Researcher: The surface this binder covers is a mostly helical face of an ArsR/SmtB family transcription factor from Lactobacillales, with hydrophobic side chains bordered by polar ones.

The target sequence is: MSQDNKLIDDDRLLQKVQKIFHILSNETRLRIILSLDEQEMNVRQLEEAVGLSQSAISHQLAILRECDLVNSEKIGKTRVYRLSDDHVRGMIDTLVIHSQEQDQQE

The starting design, an 83-residue minibinder, is: SSPAERAKEIVKKIKDPEIYRLAKKILRLAMDMAREAASGEGDDEDDDGDSVNPEIILFLAYTLIKYLYDIAERRLREEEEEN

Predicted complex (target, then binder):
Amino acid sequence: MSQDNKLIDDDRLLQKVQKIFHILSNETRLRIILSLDEQEMNVRQLEEAVGLSQSAISHQLAILRECDLVNSEKIGKTRVYRLSDDHVRGMIDTLVIHSQEQDQQE
Amino acid sequence: SSPAERAKEIVKKIKDPEIYRLAKKILRLAMDMAREAASGEGDDEDDDGDSVNPEIILFLAYTLIKYLYDIAERRLREEEEEN
């Protein structure tokens, strides 16, 4: 039935992994993603969580939206951001769990 | 030990052949990406303050490979319990 889907996918899968690793290897983008894993946030909440200016946060959010890692929705006058789907959330949750297992709490 | 060394050790323990092959490819990819980022050959610079961190790349790879190993071990345990 779907043998073609499996055979196509080493290169395509690895290209997706490479893109994800590249995007998440930036410390600011990683901190934003981790914050959104905890809850939806607007830019002001992200400024407080990450400790950067609104313009820096907005720039990184634009990159994350282009890569389909976050979505946004306007609620009233405020734009609220979230992880784009359950697959992204699952990946991030796995990173958090394994990070805590490796952490020696120094 | 470094995330790269930990990942290498985990890959060696993977007994599921398809998961083993995928984990090897992911590790090679991550090590190539980390080496390129550490060399400073800066065609992956998007912004002045947002450089690619090779240590984060290796940590992400280690985490994904650990997840794949856990899947492979769970499948093996389930087969042993049926026998």
């Amino acid at each position: 039935m779907s043998q073609d889907n499996k055979l196509i996918d080493d290169d395509r899968l690895l290209q997706k992994v490479q893109k994800i690793f590249h995007i998440l290897s930036n410390e600011t983008r990683l901190r934003i993603i981790l914050s959104l894993d905890e809850q939806e946030m607007n830019v002001r909440q992200l400024e407080e969580a990450v400790g950067l200016s609104q313009s820096a946060i907005s720039h990184q959010l634009a990159i994350l939206r282009e890569c389909d890692l976050v979505n946004s929705e306007k609620i009233g006058k405020t734009r609220v951001y979230r992880l784009s789907d359950d697959h992204v959330r699952g990946m991030i949750d796995t990173l958090v769990i394994h990070s805590q297992e490796q952490d020696q709490q120094e | 030990s470094s995330p790269a060394e930990r990942a290498k050790e985990i890959v060696k323990k993977i007994k599921d052949p398809e998961i083993y092959r995928l984990a090897k490819k992911i590790l090679r990819l991550a090590m190539d990406m980390a080496r390129e980022a550490a060399s400073g050959e800066g065609d992956d610079e998007d912004d002045d303050g947002d450089s690619v961190n090779p240590e984060i790349i290796l940590f992400l790879a280690y985490t994904l490979i650990k997840y794949l190993y856990d899947i492979a071990e769970r499948r093996l345990r389930e087969e042993e319990e049926e026998n």

How do they meet?

Modeller: All structures and binding outcomes here are computed, not measured. The binder's second and third helices gather around target F21, and the acidic loop between them runs past target S25 and N26. Binder R21 and K25 form salt bridges with target D10.

Researcher: With that design as the current lead, how well does the binder bind after L29D+L64V+K66E?

Modeller: Less well, by prediction. Binder L29 rests against target V17 and Q18, whereas D29 hydrogen-bonds to target H22. E66 only grazes target H98, where K66 packs, and position 64 stays marginal. The binder shifts, and its K25 loses target D10 and L14. A charge at a hydrophobic contact may be the problem, though it is not isolated.

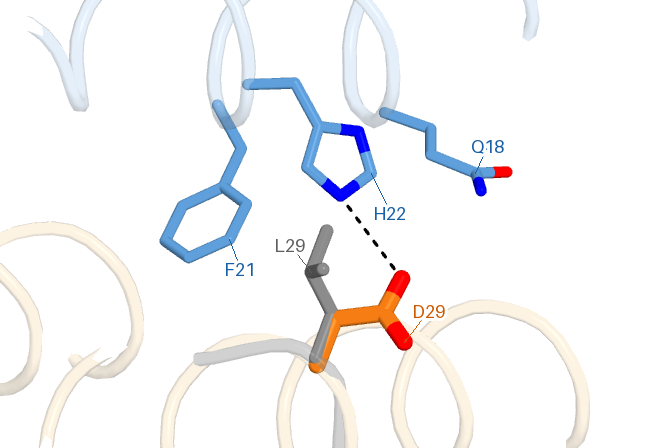
L29D near target Q18, F21 and H22, with the old binder overlaid on the new pose, the old side chain gray, the new orange and target residues blue. These views use one predicted model apiece and draw its polar contacts as dashes; some don't hold up in repeat predictions, and the text doesn't count them.

Researcher: What would you expect R6N+S51E+I56M to do to binding strength?

Modeller: Probably weaken it. The binder loses a faint touch between R6 and target Q102, E51 still skims target S25 and N26, and M56 meets target S25 and L30 as isoleucine does. These contacts do not explain the predicted drop.

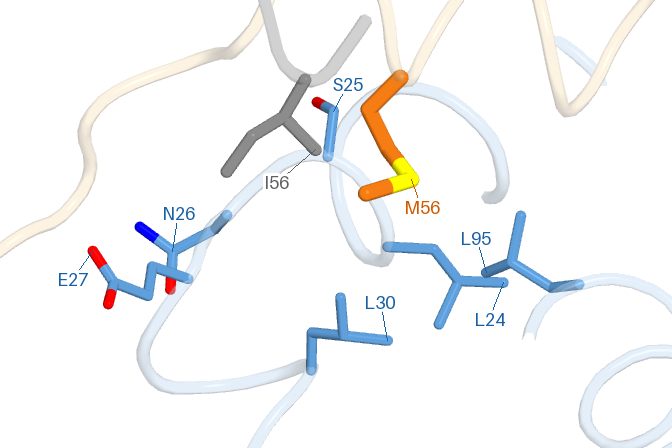
I56M beside target S25, L30 and their neighbours.

Researcher: Does G49D+F59L+Y67M change the stability of the association?

Modeller: It is predicted to become more stable, making this mutant the current lead. In the binder's loop, G49 hardly reaches target N26, but D49 hydrogen-bonds to target H59 and Q60 and makes a backbone hydrogen bond with R29. On the third helix, L59 trades target S99 for L95, and M67 lies against target M91 and T94, where tyrosine has no lasting contact. Both the polar anchoring and the hydrophobic packing may help, although binder D50 loses its bond to target N26.

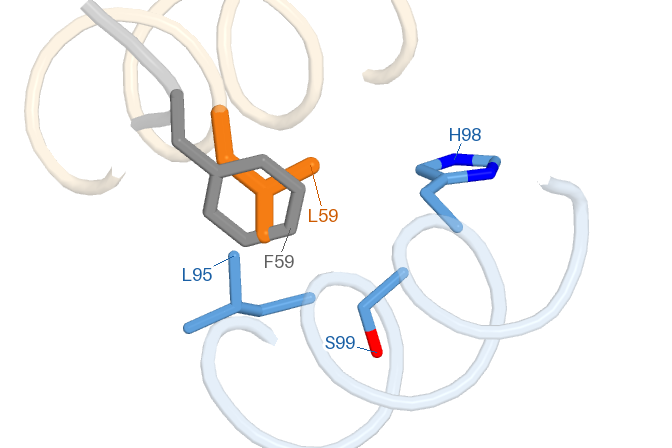
F59L with target L95, H98 and S99.

Researcher: How well does it bind after L29V+D49E+I56L?

Modeller: Far less well, in the prediction. The shorter V29 keeps target Q18 but loses V17. E49 exchanges the bonds to target R29, H59 and Q60 for a backbone bond with N26, suggesting that side-chain length matters as well as charge. L56 adds target E27 and binder D50 pairs with target R29, without making up the difference.

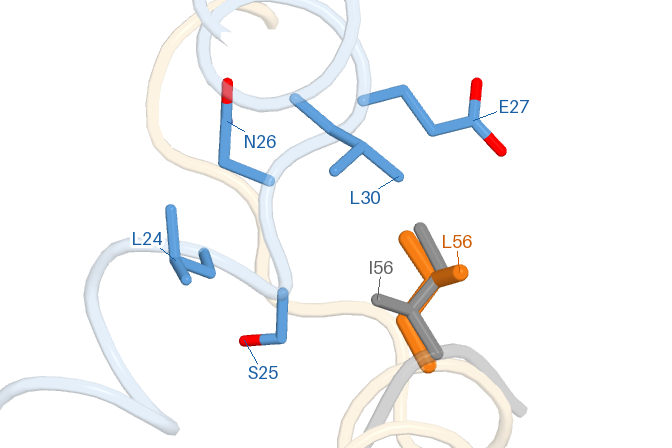
I56L among target S25, E27 and L30.

Researcher: What should I19V+D49G+I56L do to binding, if anything?

Modeller: I expect it to weaken. Binder position 19 stays off the interface, and L56 keeps target S25 and L30. G49 gives up all the aspartate's hydrogen bonds, which seems the likeliest cause, even though binder R21 gains a salt bridge with target D10.

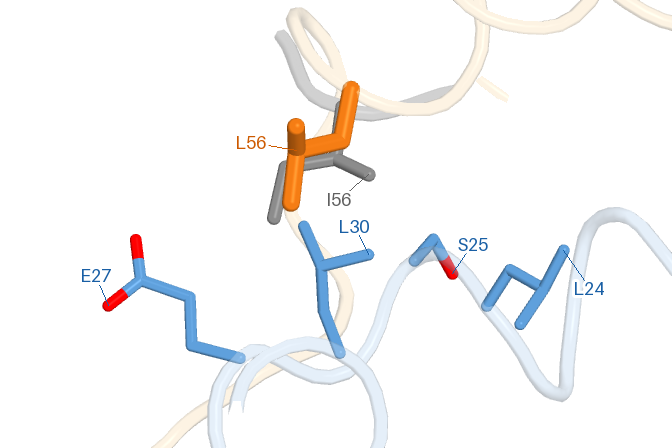
I56L alongside target L24, S25, E27 and L30.

Researcher: Does D16E make the association more or less stable?

Modeller: Predicted stability is about the same, so the current lead stays. Neither acid at this binder loop position makes steady contact with the target.

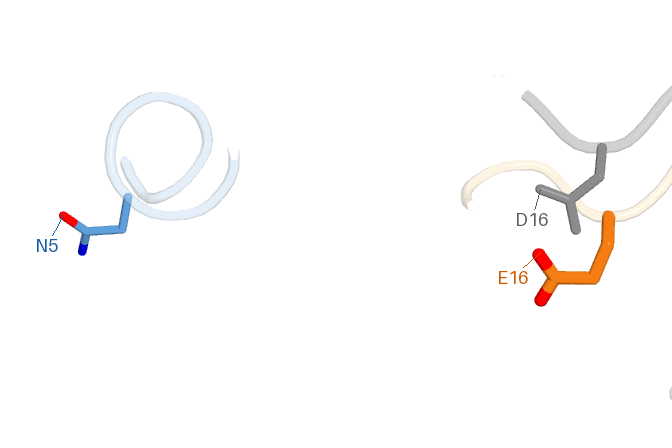
D16E shown with target N5.

Researcher: After E18D+M33L+A61V, how well does it bind?

Modeller: Much less well, by prediction. Binder M33 spans target Q18, F21 and H22, while branched L33 reaches only F21. V61 still meets that ring, perhaps crowding it. D18 loses a glancing contact with target S2, and binder M67 leaves target M91. No single mutation can be blamed.

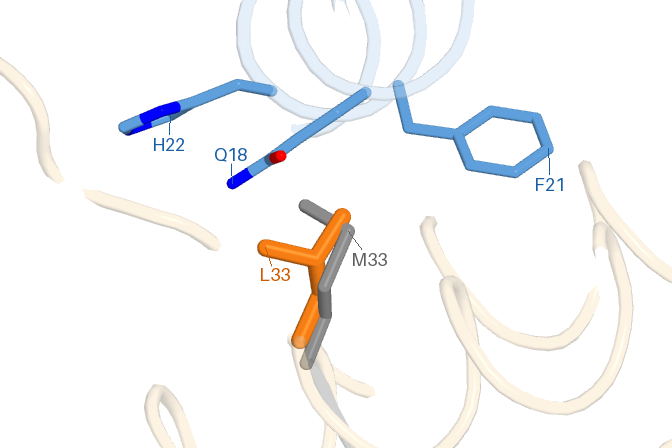
M33L facing target Q18, F21 and H22.

Researcher: What do you expect from K25R+L60Y+A61L?

Modeller: Much weaker predicted binding. R25 adds salt bridges with target D10 and D11, and Y60 keeps leucine's partners while bonding to the backbone of target L24. Yet L61 scarcely meets target F21, against which alanine packs, and binder N53 and Y62 lose target E27 and H98 respectively. The bulkier side chains may keep the third helix from seating well.

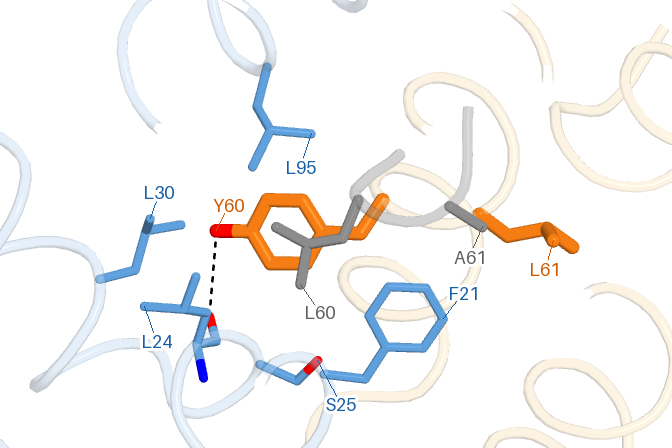
L60Y+A61L near target F21, L24 and L95.

Researcher: Does E18R+D48E+A61S alter the association's stability?

Modeller: It is predicted to stay about the same, and the mutations are not kept. R18 loses a faint touch on target S2. E48 retains the backbone bond with target N26 and adds a hydrogen bond to T28. S61 sits against target F21 like alanine, consistent with a site suited to small residues.

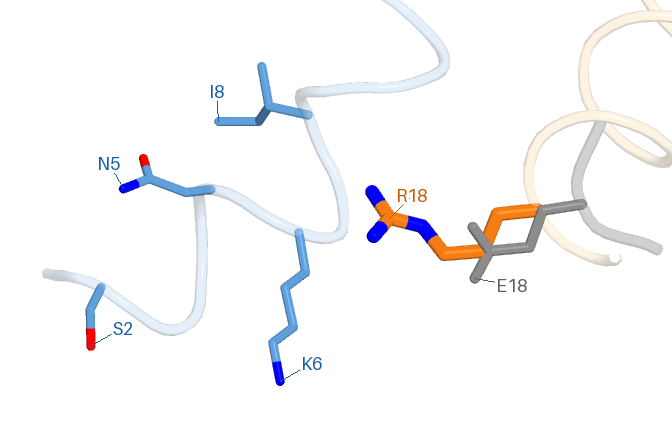
E18R with target S2, N5, K6 and I8.

Researcher: How well does it bind with I10L+D49G+M67Y?

Modeller: Less well, I expect. Binder position 10 has no steady contact either way. The two reversions remove the loop's bonds to target R29, H59 and Q60 and the packing against target M91 and T94. New salt bridges from binder R21 and D50 apparently cannot replace them.

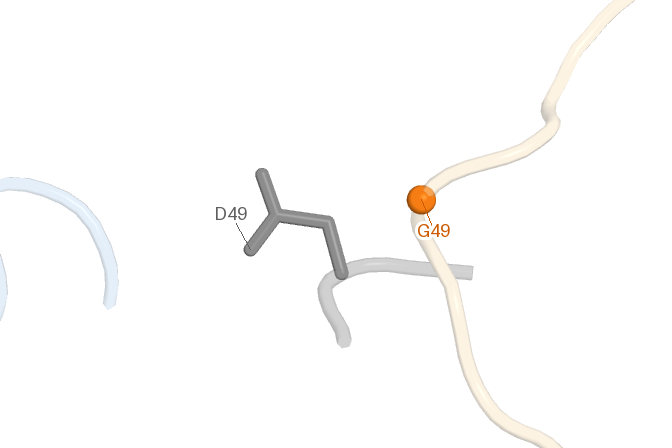
D49G, with the old binder overlaid on the new pose and no target residue near enough to draw.

Researcher: What would L60Q do to binding strength?

Modeller: It is predicted to weaken it. Binder L60 nestles among target F21, L24 and L95. Glutamine gains a hydrogen bond to the backbone of F21 but loses L95. As a lone mutation, this is good evidence that the patch prefers a hydrophobic partner.

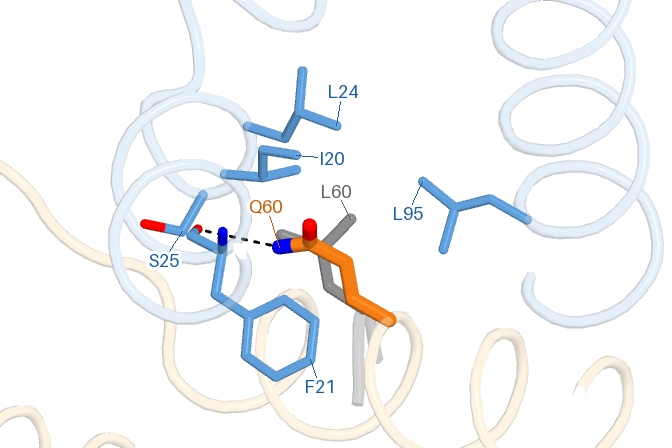
L60Q among target F21, L24 and L95.

Researcher: Does L64G affect how stable the association is?

Modeller: Modelled stability is about the same, and the current lead keeps leucine. Glycine loses the contacts with target V17 and F21, and binder M67 slips off target M91, so these contacts appear dispensable here.

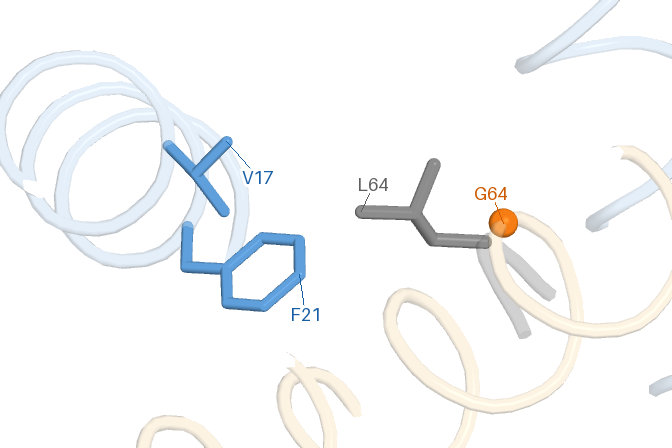
L64G opposite target V17 and F21.

Researcher: After V52E, how well does it bind?

Modeller: Better, by prediction, and this becomes the current lead. In the binder's loop, valine only brushes target H22 and S25. Glutamate lies against H22 and hydrogen-bonds to it, and binder D50 gains a bond to the same histidine. A longer side chain that accepts hydrogen bonds seems to suit this polar edge, though binder M67 loses target M91.

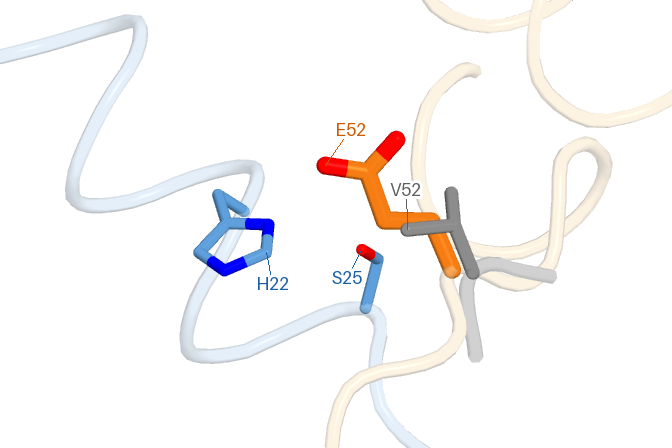
V52E beside target H22 and S25.

Researcher: What would you expect E52V+I56L+M67Y to do?

Modeller: Weaken predicted binding greatly. Binder positions 50 and 52 lose their bonds to target H22, and Y67 loses methionine's contact with target T94. L56 keeps the same partners. Every mutant carrying it fares worse, but each also loses loop hydrogen bonds, so its own effect is unclear.

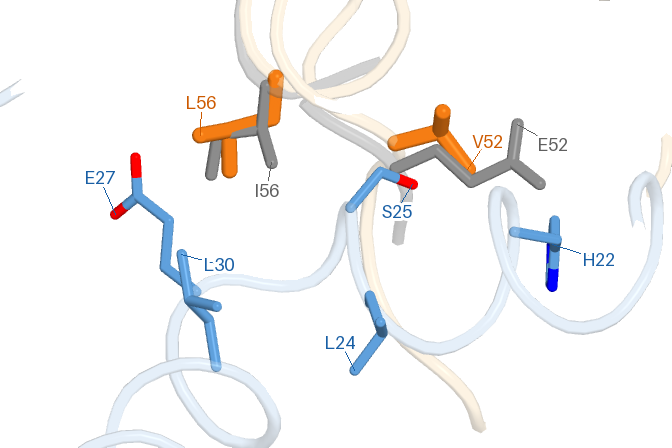
I56L+E52V near target H22, S25 and L30.

Researcher: Does I26L+N53Y+L60Y make the association more or less stable?

Modeller: Far less stable, in the prediction. In the current lead, binder I26 and L60 touch target F21, and binder N53 hydrogen-bonds with target S25 and E27. The mutant cannot be placed reliably on the target, so there are no new contacts to interpret.

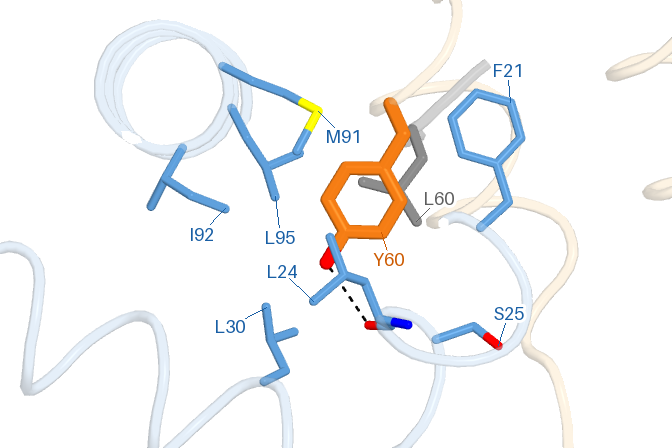
L60Y with target F21, L24, L95 and nearby residues.

Researcher: How well does it bind after A30G+D50E+K66Y?

Modeller: Better, by prediction, so it becomes the current lead. G30 eases away from target F21, while binder L29 gains contact with that ring. E50 keeps the bond to target H22 but loses a salt bridge with target R29. Y66 replaces lysine against target H98, perhaps offering the histidine a broader surface. Binder E18 also meets target K6, and binder D48 gains a backbone bond with target N26. The mutations' contributions cannot be separated.

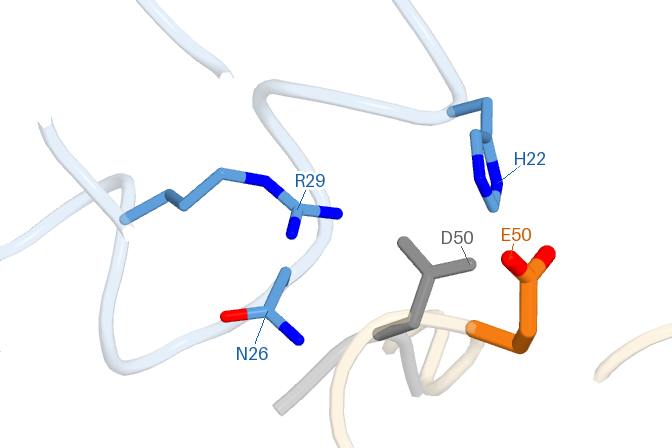
D50E with target H22, N26 and R29.

Researcher: Which design is best overall?

Modeller: That mutant, carrying A30G+G49D+D50E+V52E+F59L+K66Y+Y67M. It is predicted to bind far better than the start, with a confidently modelled interface.

Its sequence is: SSPAERAKEIVKKIKDPEIYRLAKKILRLGMDMAREAASGEGDDEDDDDESENPEIILLLAYTLIYMLYDIAERRLREEEEEN

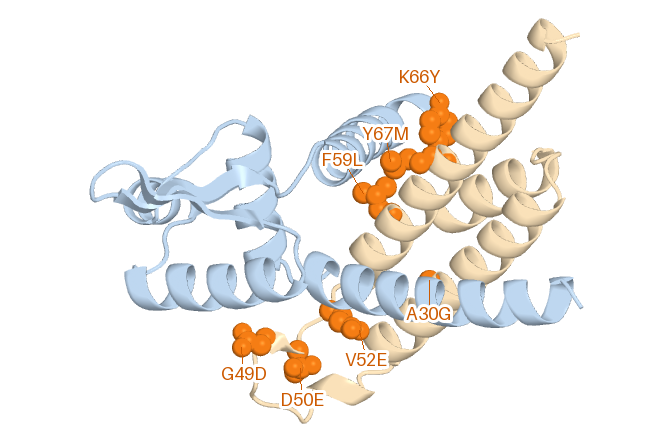
The final complex, with the target pale blue, the binder pale orange and side chains that differ from the start as orange spheres.

Researcher: What does this target want from a binder?

Modeller: The predictions favor hydrophobic cover for target F21 from binder I26, L29, M33 and L60, with a small residue at 61. Along the third helix, they favor L59, Y66 and M67 against the target stretch from M91 to S99, although each arrives with other mutations. In the loop, they favor aspartate at 49 for target H59 and Q60, and glutamate at 52 for target H22.

They disfavor glutamine at binder position 60 and, judging from combined mutations, extra bulk at 60 and 61, shorter side chains at 29, and replacing D49. Added salt bridges do not rescue mutants that disturb the central packing or the loop's anchor.